The target is a bacterial glutathione S-transferase N-terminal domain-containing protein, and the binder is an antibody Fv, numbered sequentially along each chain. All structures and binding outcomes here are computed, not measured.

Target sequence: MLELYQFEECPYSTQVRLKMSEWEIDYVLRNVSKLKPKRRRLKKVSGQTGVPTLIDSGRNVIIPGDEKKIIAYLRKHYRPTSIY

Starting Fv: VH: EVQLVESGGGLVQPGGSLRLSCAASGFSVSKYAMHWVRQAPGKGLEWVAVIDSDGTLKAYADSVKGRFTISADTSKNTAYLQMNSLRAEDTAVYYCARPMDEASPTLLYWGQGTLVTVSS VL: DIQMTQSPSSLSASVGDRVTITCRASQDVLKYLAWYQQKPGKAPKLLIYSASKLQSGVPSRFSGSGSGTDFTLTISSLQPEDFATYYCQQQFSRPSTFGQGTKVEIK

The site spans loops and adjoining helices. Initially, heavy-chain D52 and D54 form salt bridges with target K36, while CDR-H3 rests on target F7, K34 and L35. Light-chain Y32 and F92 cover target P11 and its neighbours, and light-chain R94 pairs with target E67.

## Mutant 1

The heavy-chain D101L + light-chain Y32F changes seem to hurt predicted binding badly. No reliable pose emerges. Heavy-chain D101 has no stable contact to lose, whereas light-chain Y32 hydrogen-bonds to target T14 and the E9 backbone. Phenylalanine lacks the hydroxyl, a possible cause.

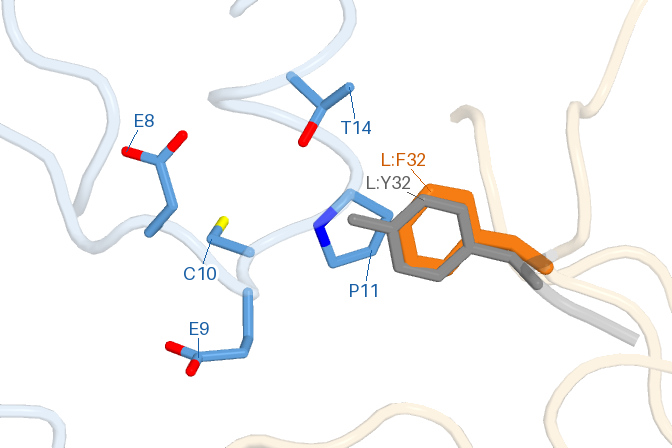
Light-chain Y32F near target E9, P11 and T14, with the old side chain gray, the new one orange and target residues blue. Throughout, dashed lines are the polar contacts of just the one model drawn; the description keeps to bonds found in a majority of the models.

## Mutant 2

So, heavy-chain S53D + light-chain L33F versus the current lead, still the starting Fv: predicted binding is about the same. In CDR-H2, aspartate turns a grazing contact with target K36 into a salt bridge, while light-chain 33 stays off the target. The contacts leave the tie unexplained.

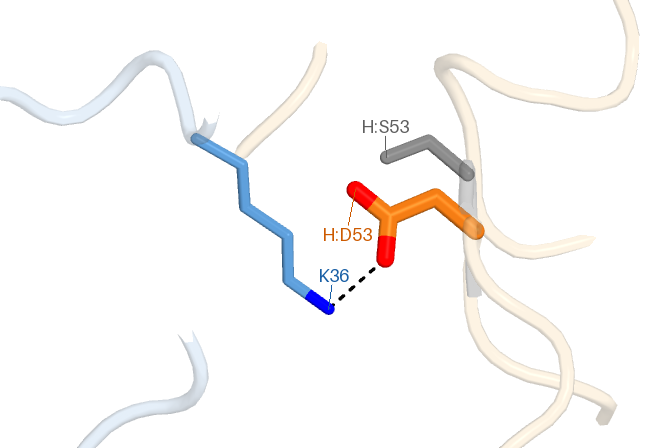
Heavy-chain S53D beside target K36.

## Mutant 3

Against the current lead, heavy-chain T56V + light-chain Y32W + Q91E + F92W likely loses heavily on binding. The complex has no dependable pose. Light-chain Y32 and F92 both lie against target P11, where larger tryptophans may not fit, though any of these changes could contribute.

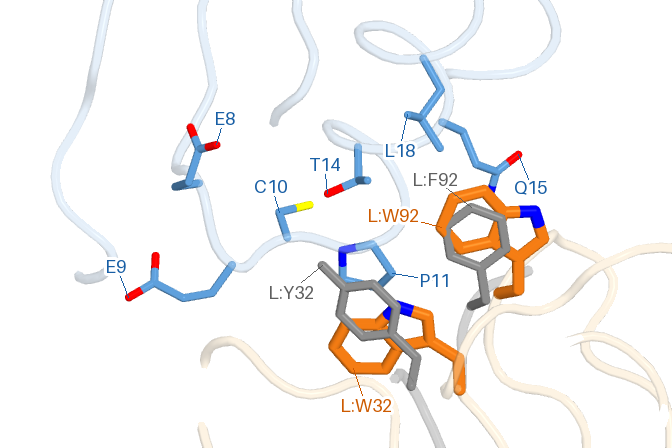
Light-chain F92W and Y32W around target E9, P11, T14 and Q15.

## Mutant 4

The heavy-chain K31Y + light-chain Q91L changes seem to help predicted binding. In CDR-H1, tyrosine packs against target P37, where lysine made no lasting contact; aromatic rings suit proline's nonpolar face. Light-chain L91 only brushes target P11 and Y12, and heavy-chain P105 now meets target P11. Both changes enter the current lead.

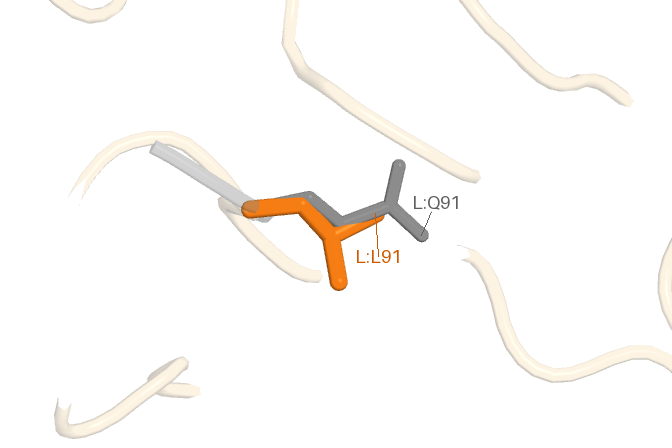
Light-chain Q91L, with no target residue close enough to draw.

## Mutant 5

So, heavy-chain Y31K + A103S versus the current lead: the variant is predicted to bind more weakly. Restoring lysine gives up the packing on target P37. Serine keeps alanine's contacts with target F7 and K34, but brings a hydroxyl beside a nonpolar ring. Either could cost binding.

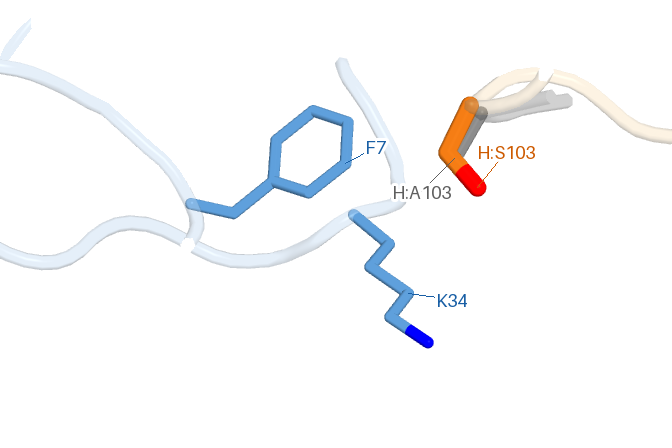
Heavy-chain A103S beside target F7 and K34.

## Mutant 6

Against the current lead, heavy-chain A103F + light-chain R94Y likely loses badly on binding. No trustworthy pose remains. Light-chain R94 contacts target Y12, E67 and the K68 backbone, and tyrosine cannot replace its salt bridge to E67. Phenylalanine may also crowd target F7 and K34.

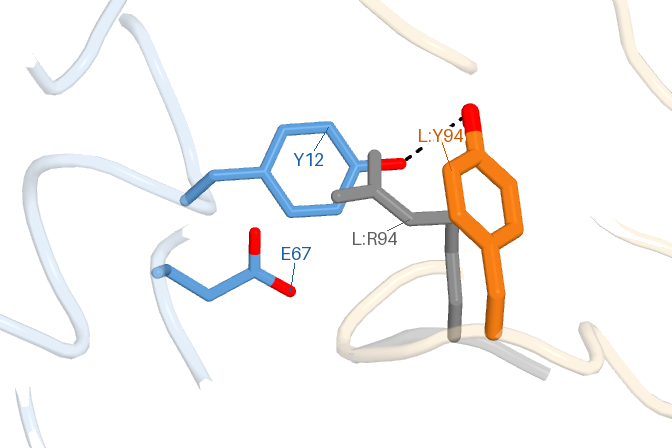
Light-chain R94Y near target Y12 and E67.

## Mutant 7

The light-chain F92N + S93N changes seem to hurt predicted binding severely. The pose becomes uncertain. In CDR-L3, F92 covers target P11, T14 and Q15, while S93 merely skims Q15, so trading the ring for a small polar side chain is the likelier cause.

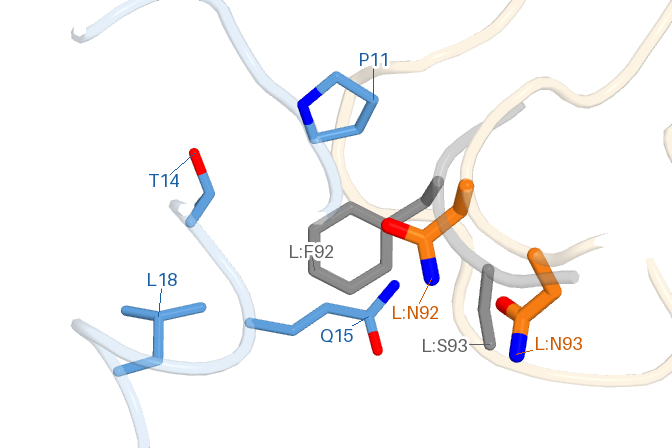
Light-chain F92N and S93N near target P11, T14 and Q15.

## Mutant 8

So, heavy-chain L57F + light-chain L91P versus the current lead: they are expected to bind about equally. Phenylalanine settles against target D66, and proline stays peripheral. Heavy-chain E102 leaves target L35 for F7, K36 and a salt bridge with R39, while heavy-chain A103 loses target K34. Gains and losses may cancel.

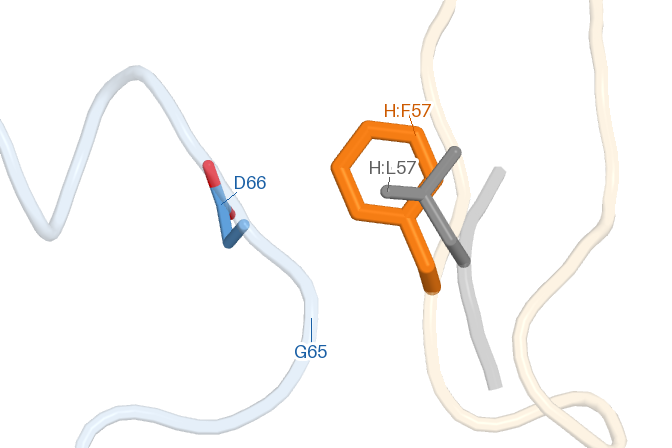
Heavy-chain L57F beside target G65 and D66.

## Mutant 9

Against the current lead, heavy-chain S53T + light-chain L30E likely ties on binding. Heavy-chain S53's hydrogen bond to target K36 disappears, as does heavy-chain D54's salt bridge, so those links appear dispensable here. Light-chain 30 only grazes target L18 with either side chain.

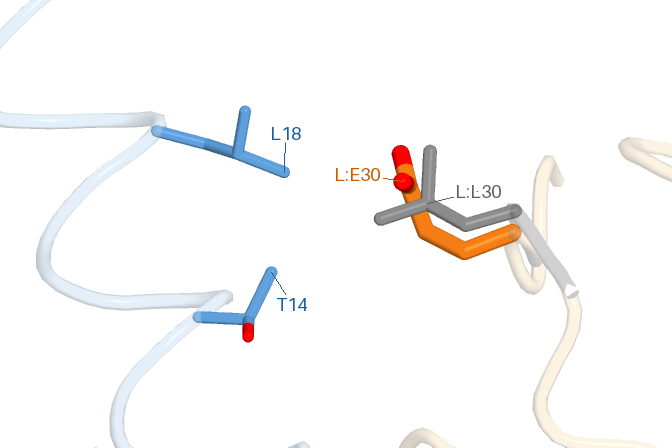
Light-chain L30E near target T14 and L18.

## Mutant 10

The heavy-chain Y31T + S53G + D54E + A103V changes seem to hurt predicted binding greatly. The longer glutamate keeps the salt bridge to target K36 and engages target T49 more closely. However, threonine loses target P37, glycine loses the hydrogen bond to target K36, and light-chain Y32 releases target T14. These and other losses may add up.

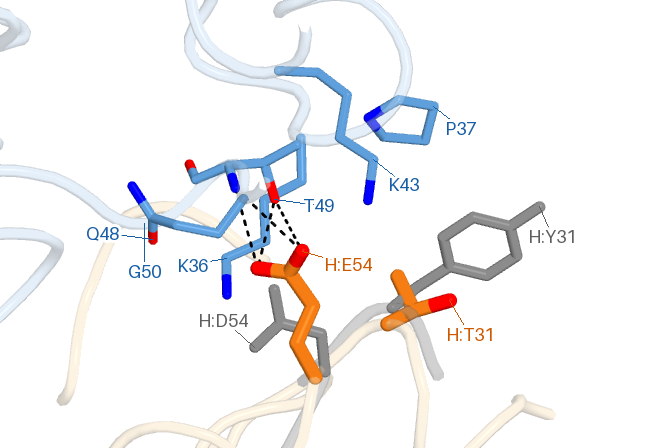
Heavy-chain D54E and Y31T near target K36, P37 and T49.

## Mutant 11

So, heavy-chain S53D + G55Y versus the current lead: the variant is predicted to bind tighter. Aspartate forms a salt bridge with target K36 and packs against target G50, while heavy-chain D54 lets go of target K36 and T49. Tyrosine makes no persistent contact. S53D also appeared in the tie of mutant 2, so its benefit may depend on context. Both changes carry forward.

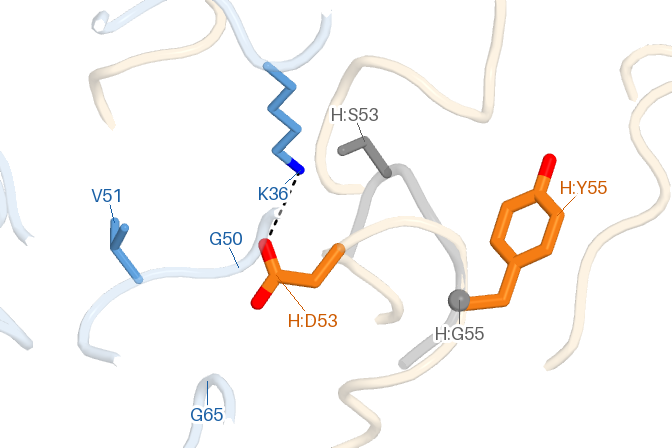
Heavy-chain S53D and G55Y near target K36, G50 and G65, with the old binder overlaid on the new pose.

## Mutant 12

Against the current lead, heavy-chain P99T + light-chain Y32F likely loses on binding. Phenylalanine still packs on target P11, but the hydrogen bonds to target T14 and the E9 backbone vanish. As in mutant 1, the hydroxyl may matter, although replacing the noncontacting proline could also loosen CDR-H3.

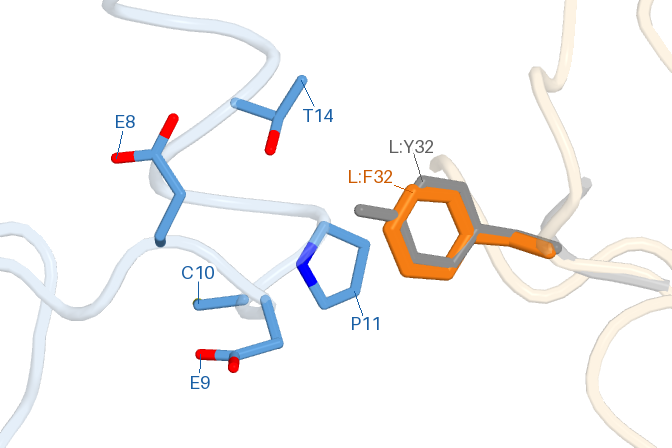
Light-chain Y32F beside target E9, P11 and T14.

## Mutant 13

The heavy-chain L57S + E102G + light-chain L91D + F92N changes seem to hurt predicted binding sharply. The pose shifts. Asparagine retains the backbone hydrogen bond to target Q15 but none of the ring's packing, echoing mutant 7. Glycine gives up target L35, and heavy-chain A103 leaves target F7 and K34. The damage may be shared.

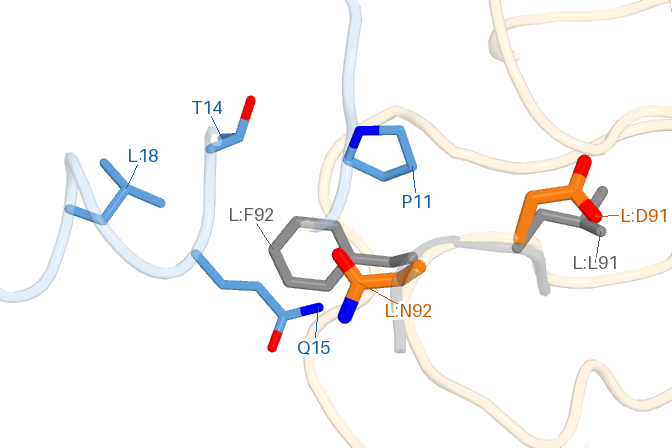
Light-chain F92N and L91D near target P11, T14 and Q15.

## Mutant 14

So, heavy-chain L57P + D101L + S104Y + light-chain K31N versus the current lead: tighter binding is predicted. In CDR-H3, previously unengaged positions now pack, leucine on target K34 and L35 and tyrosine on target F7 and Y12, while heavy-chain A103 disengages. Better nonpolar coverage plausibly helps.

Proline meets target D66, heavy-chain Y55 reaches target Q48 and P64, and heavy-chain T56 hydrogen-bonds to the target G65 backbone. Light-chain N31 stays clear. All four changes join the current lead, none with separate credit. D101L's presence here points further toward Y32F as the problem in mutant 1.

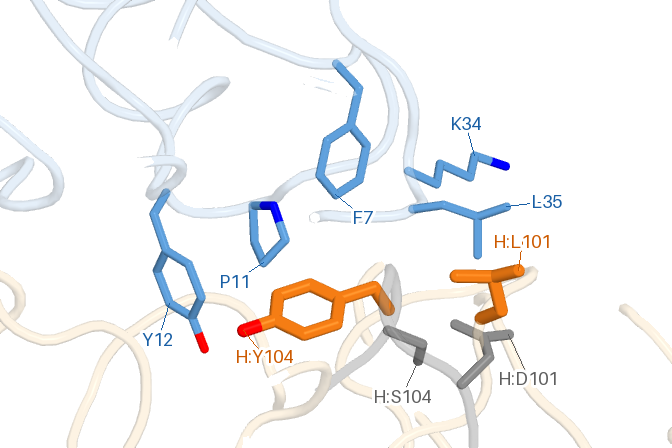
Heavy-chain S104Y and D101L near target F7, Y12, K34 and L35.

## Mutant 15

Against the current lead, heavy-chain D53K + light-chain L30F likely loses on binding. Lysine abandons target K36 and G50, probably repelled by the like charge, and heavy-chain T56 loses its bond to target G65. Phenylalanine's new packing on target L18 apparently cannot compensate.

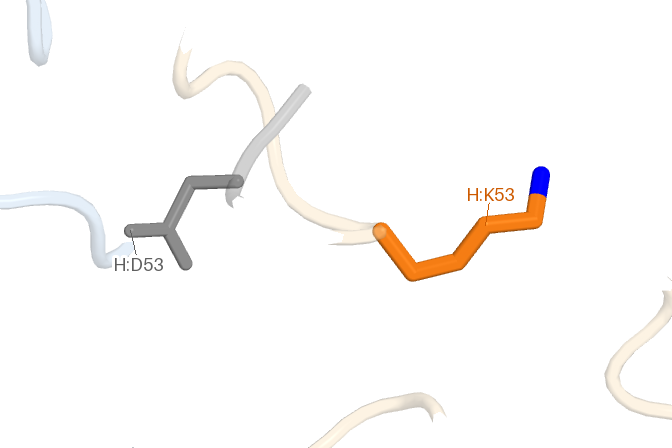
Heavy-chain D53K, with the old binder overlaid on the new pose and no target residue close enough to draw.

## Mutant 16

The heavy-chain Y31V + light-chain L91M changes seem to do little to predicted binding. Valine still packs against target P37, suggesting that a nonpolar surface suffices there. Methionine, like leucine, only skims target P11 and Y12. The current lead stays.

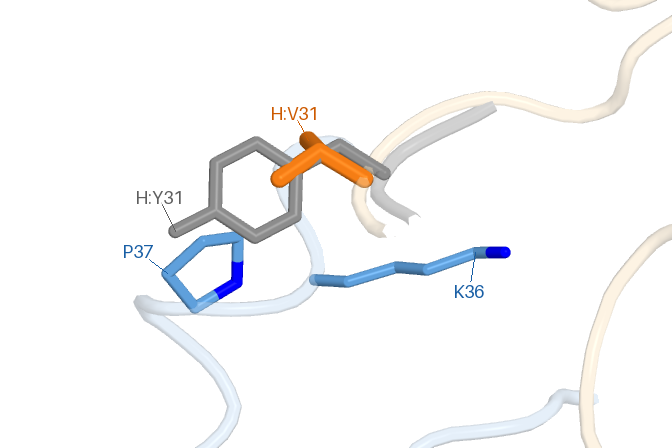
Heavy-chain Y31V near target K36 and P37.

## What the target wants

The best design is mutant 14, with a confidently modelled interface and far better predicted binding than the start. It carries heavy-chain K31Y + S53D + G55Y + L57P + D101L + S104Y and light-chain K31N + Q91L.

Final Fv: VH: EVQLVESGGGLVQPGGSLRLSCAASGFSVSYYAMHWVRQAPGKGLEWVAVIDDDYTPKAYADSVKGRFTISADTSKNTAYLQMNSLRAEDTAVYYCARPMLEAYPTLLYWGQGTLVTVSS VL: DIQMTQSPSSLSASVGDRVTITCRASQDVLNYLAWYQQKPGKAPKLLIYSASKLQSGVPSRFSGSGSGTDFTLTISSLQPEDFATYYCQQLFSRPSTFGQGTKVEIK

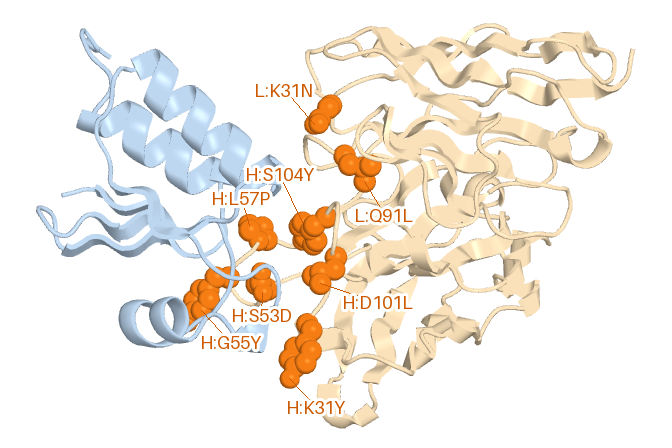
The final complex, with the target pale blue, the binder pale orange and side chains that differ from the start as orange spheres.

On the light chain, the predictions favor keeping Y32 for its ring and hydroxyl at target E9, P11 and T14, F92 against target T14 and Q15, and positively charged R94 opposite target E67. Light-chain 30 and 91 appear more tolerant.

On the heavy chain, they favor aspartates at 52 and 53 facing target K36, and tyrosine or valine at 31 on target P37. Leucine at 101 suits target L35 and the aliphatic stem of K34, while tyrosine at 104 suits target F7 and Y12. Heavy-chain Y55, T56 and P57 extend the interface along target P64 to D66.

The predictions argue against positive charge facing target K36, removing the light-chain Y32 hydroxyl, replacing light-chain F92 with a small polar residue or tryptophan, and losing light-chain R94. Each was tried alongside other changes, so these preferences remain inferences.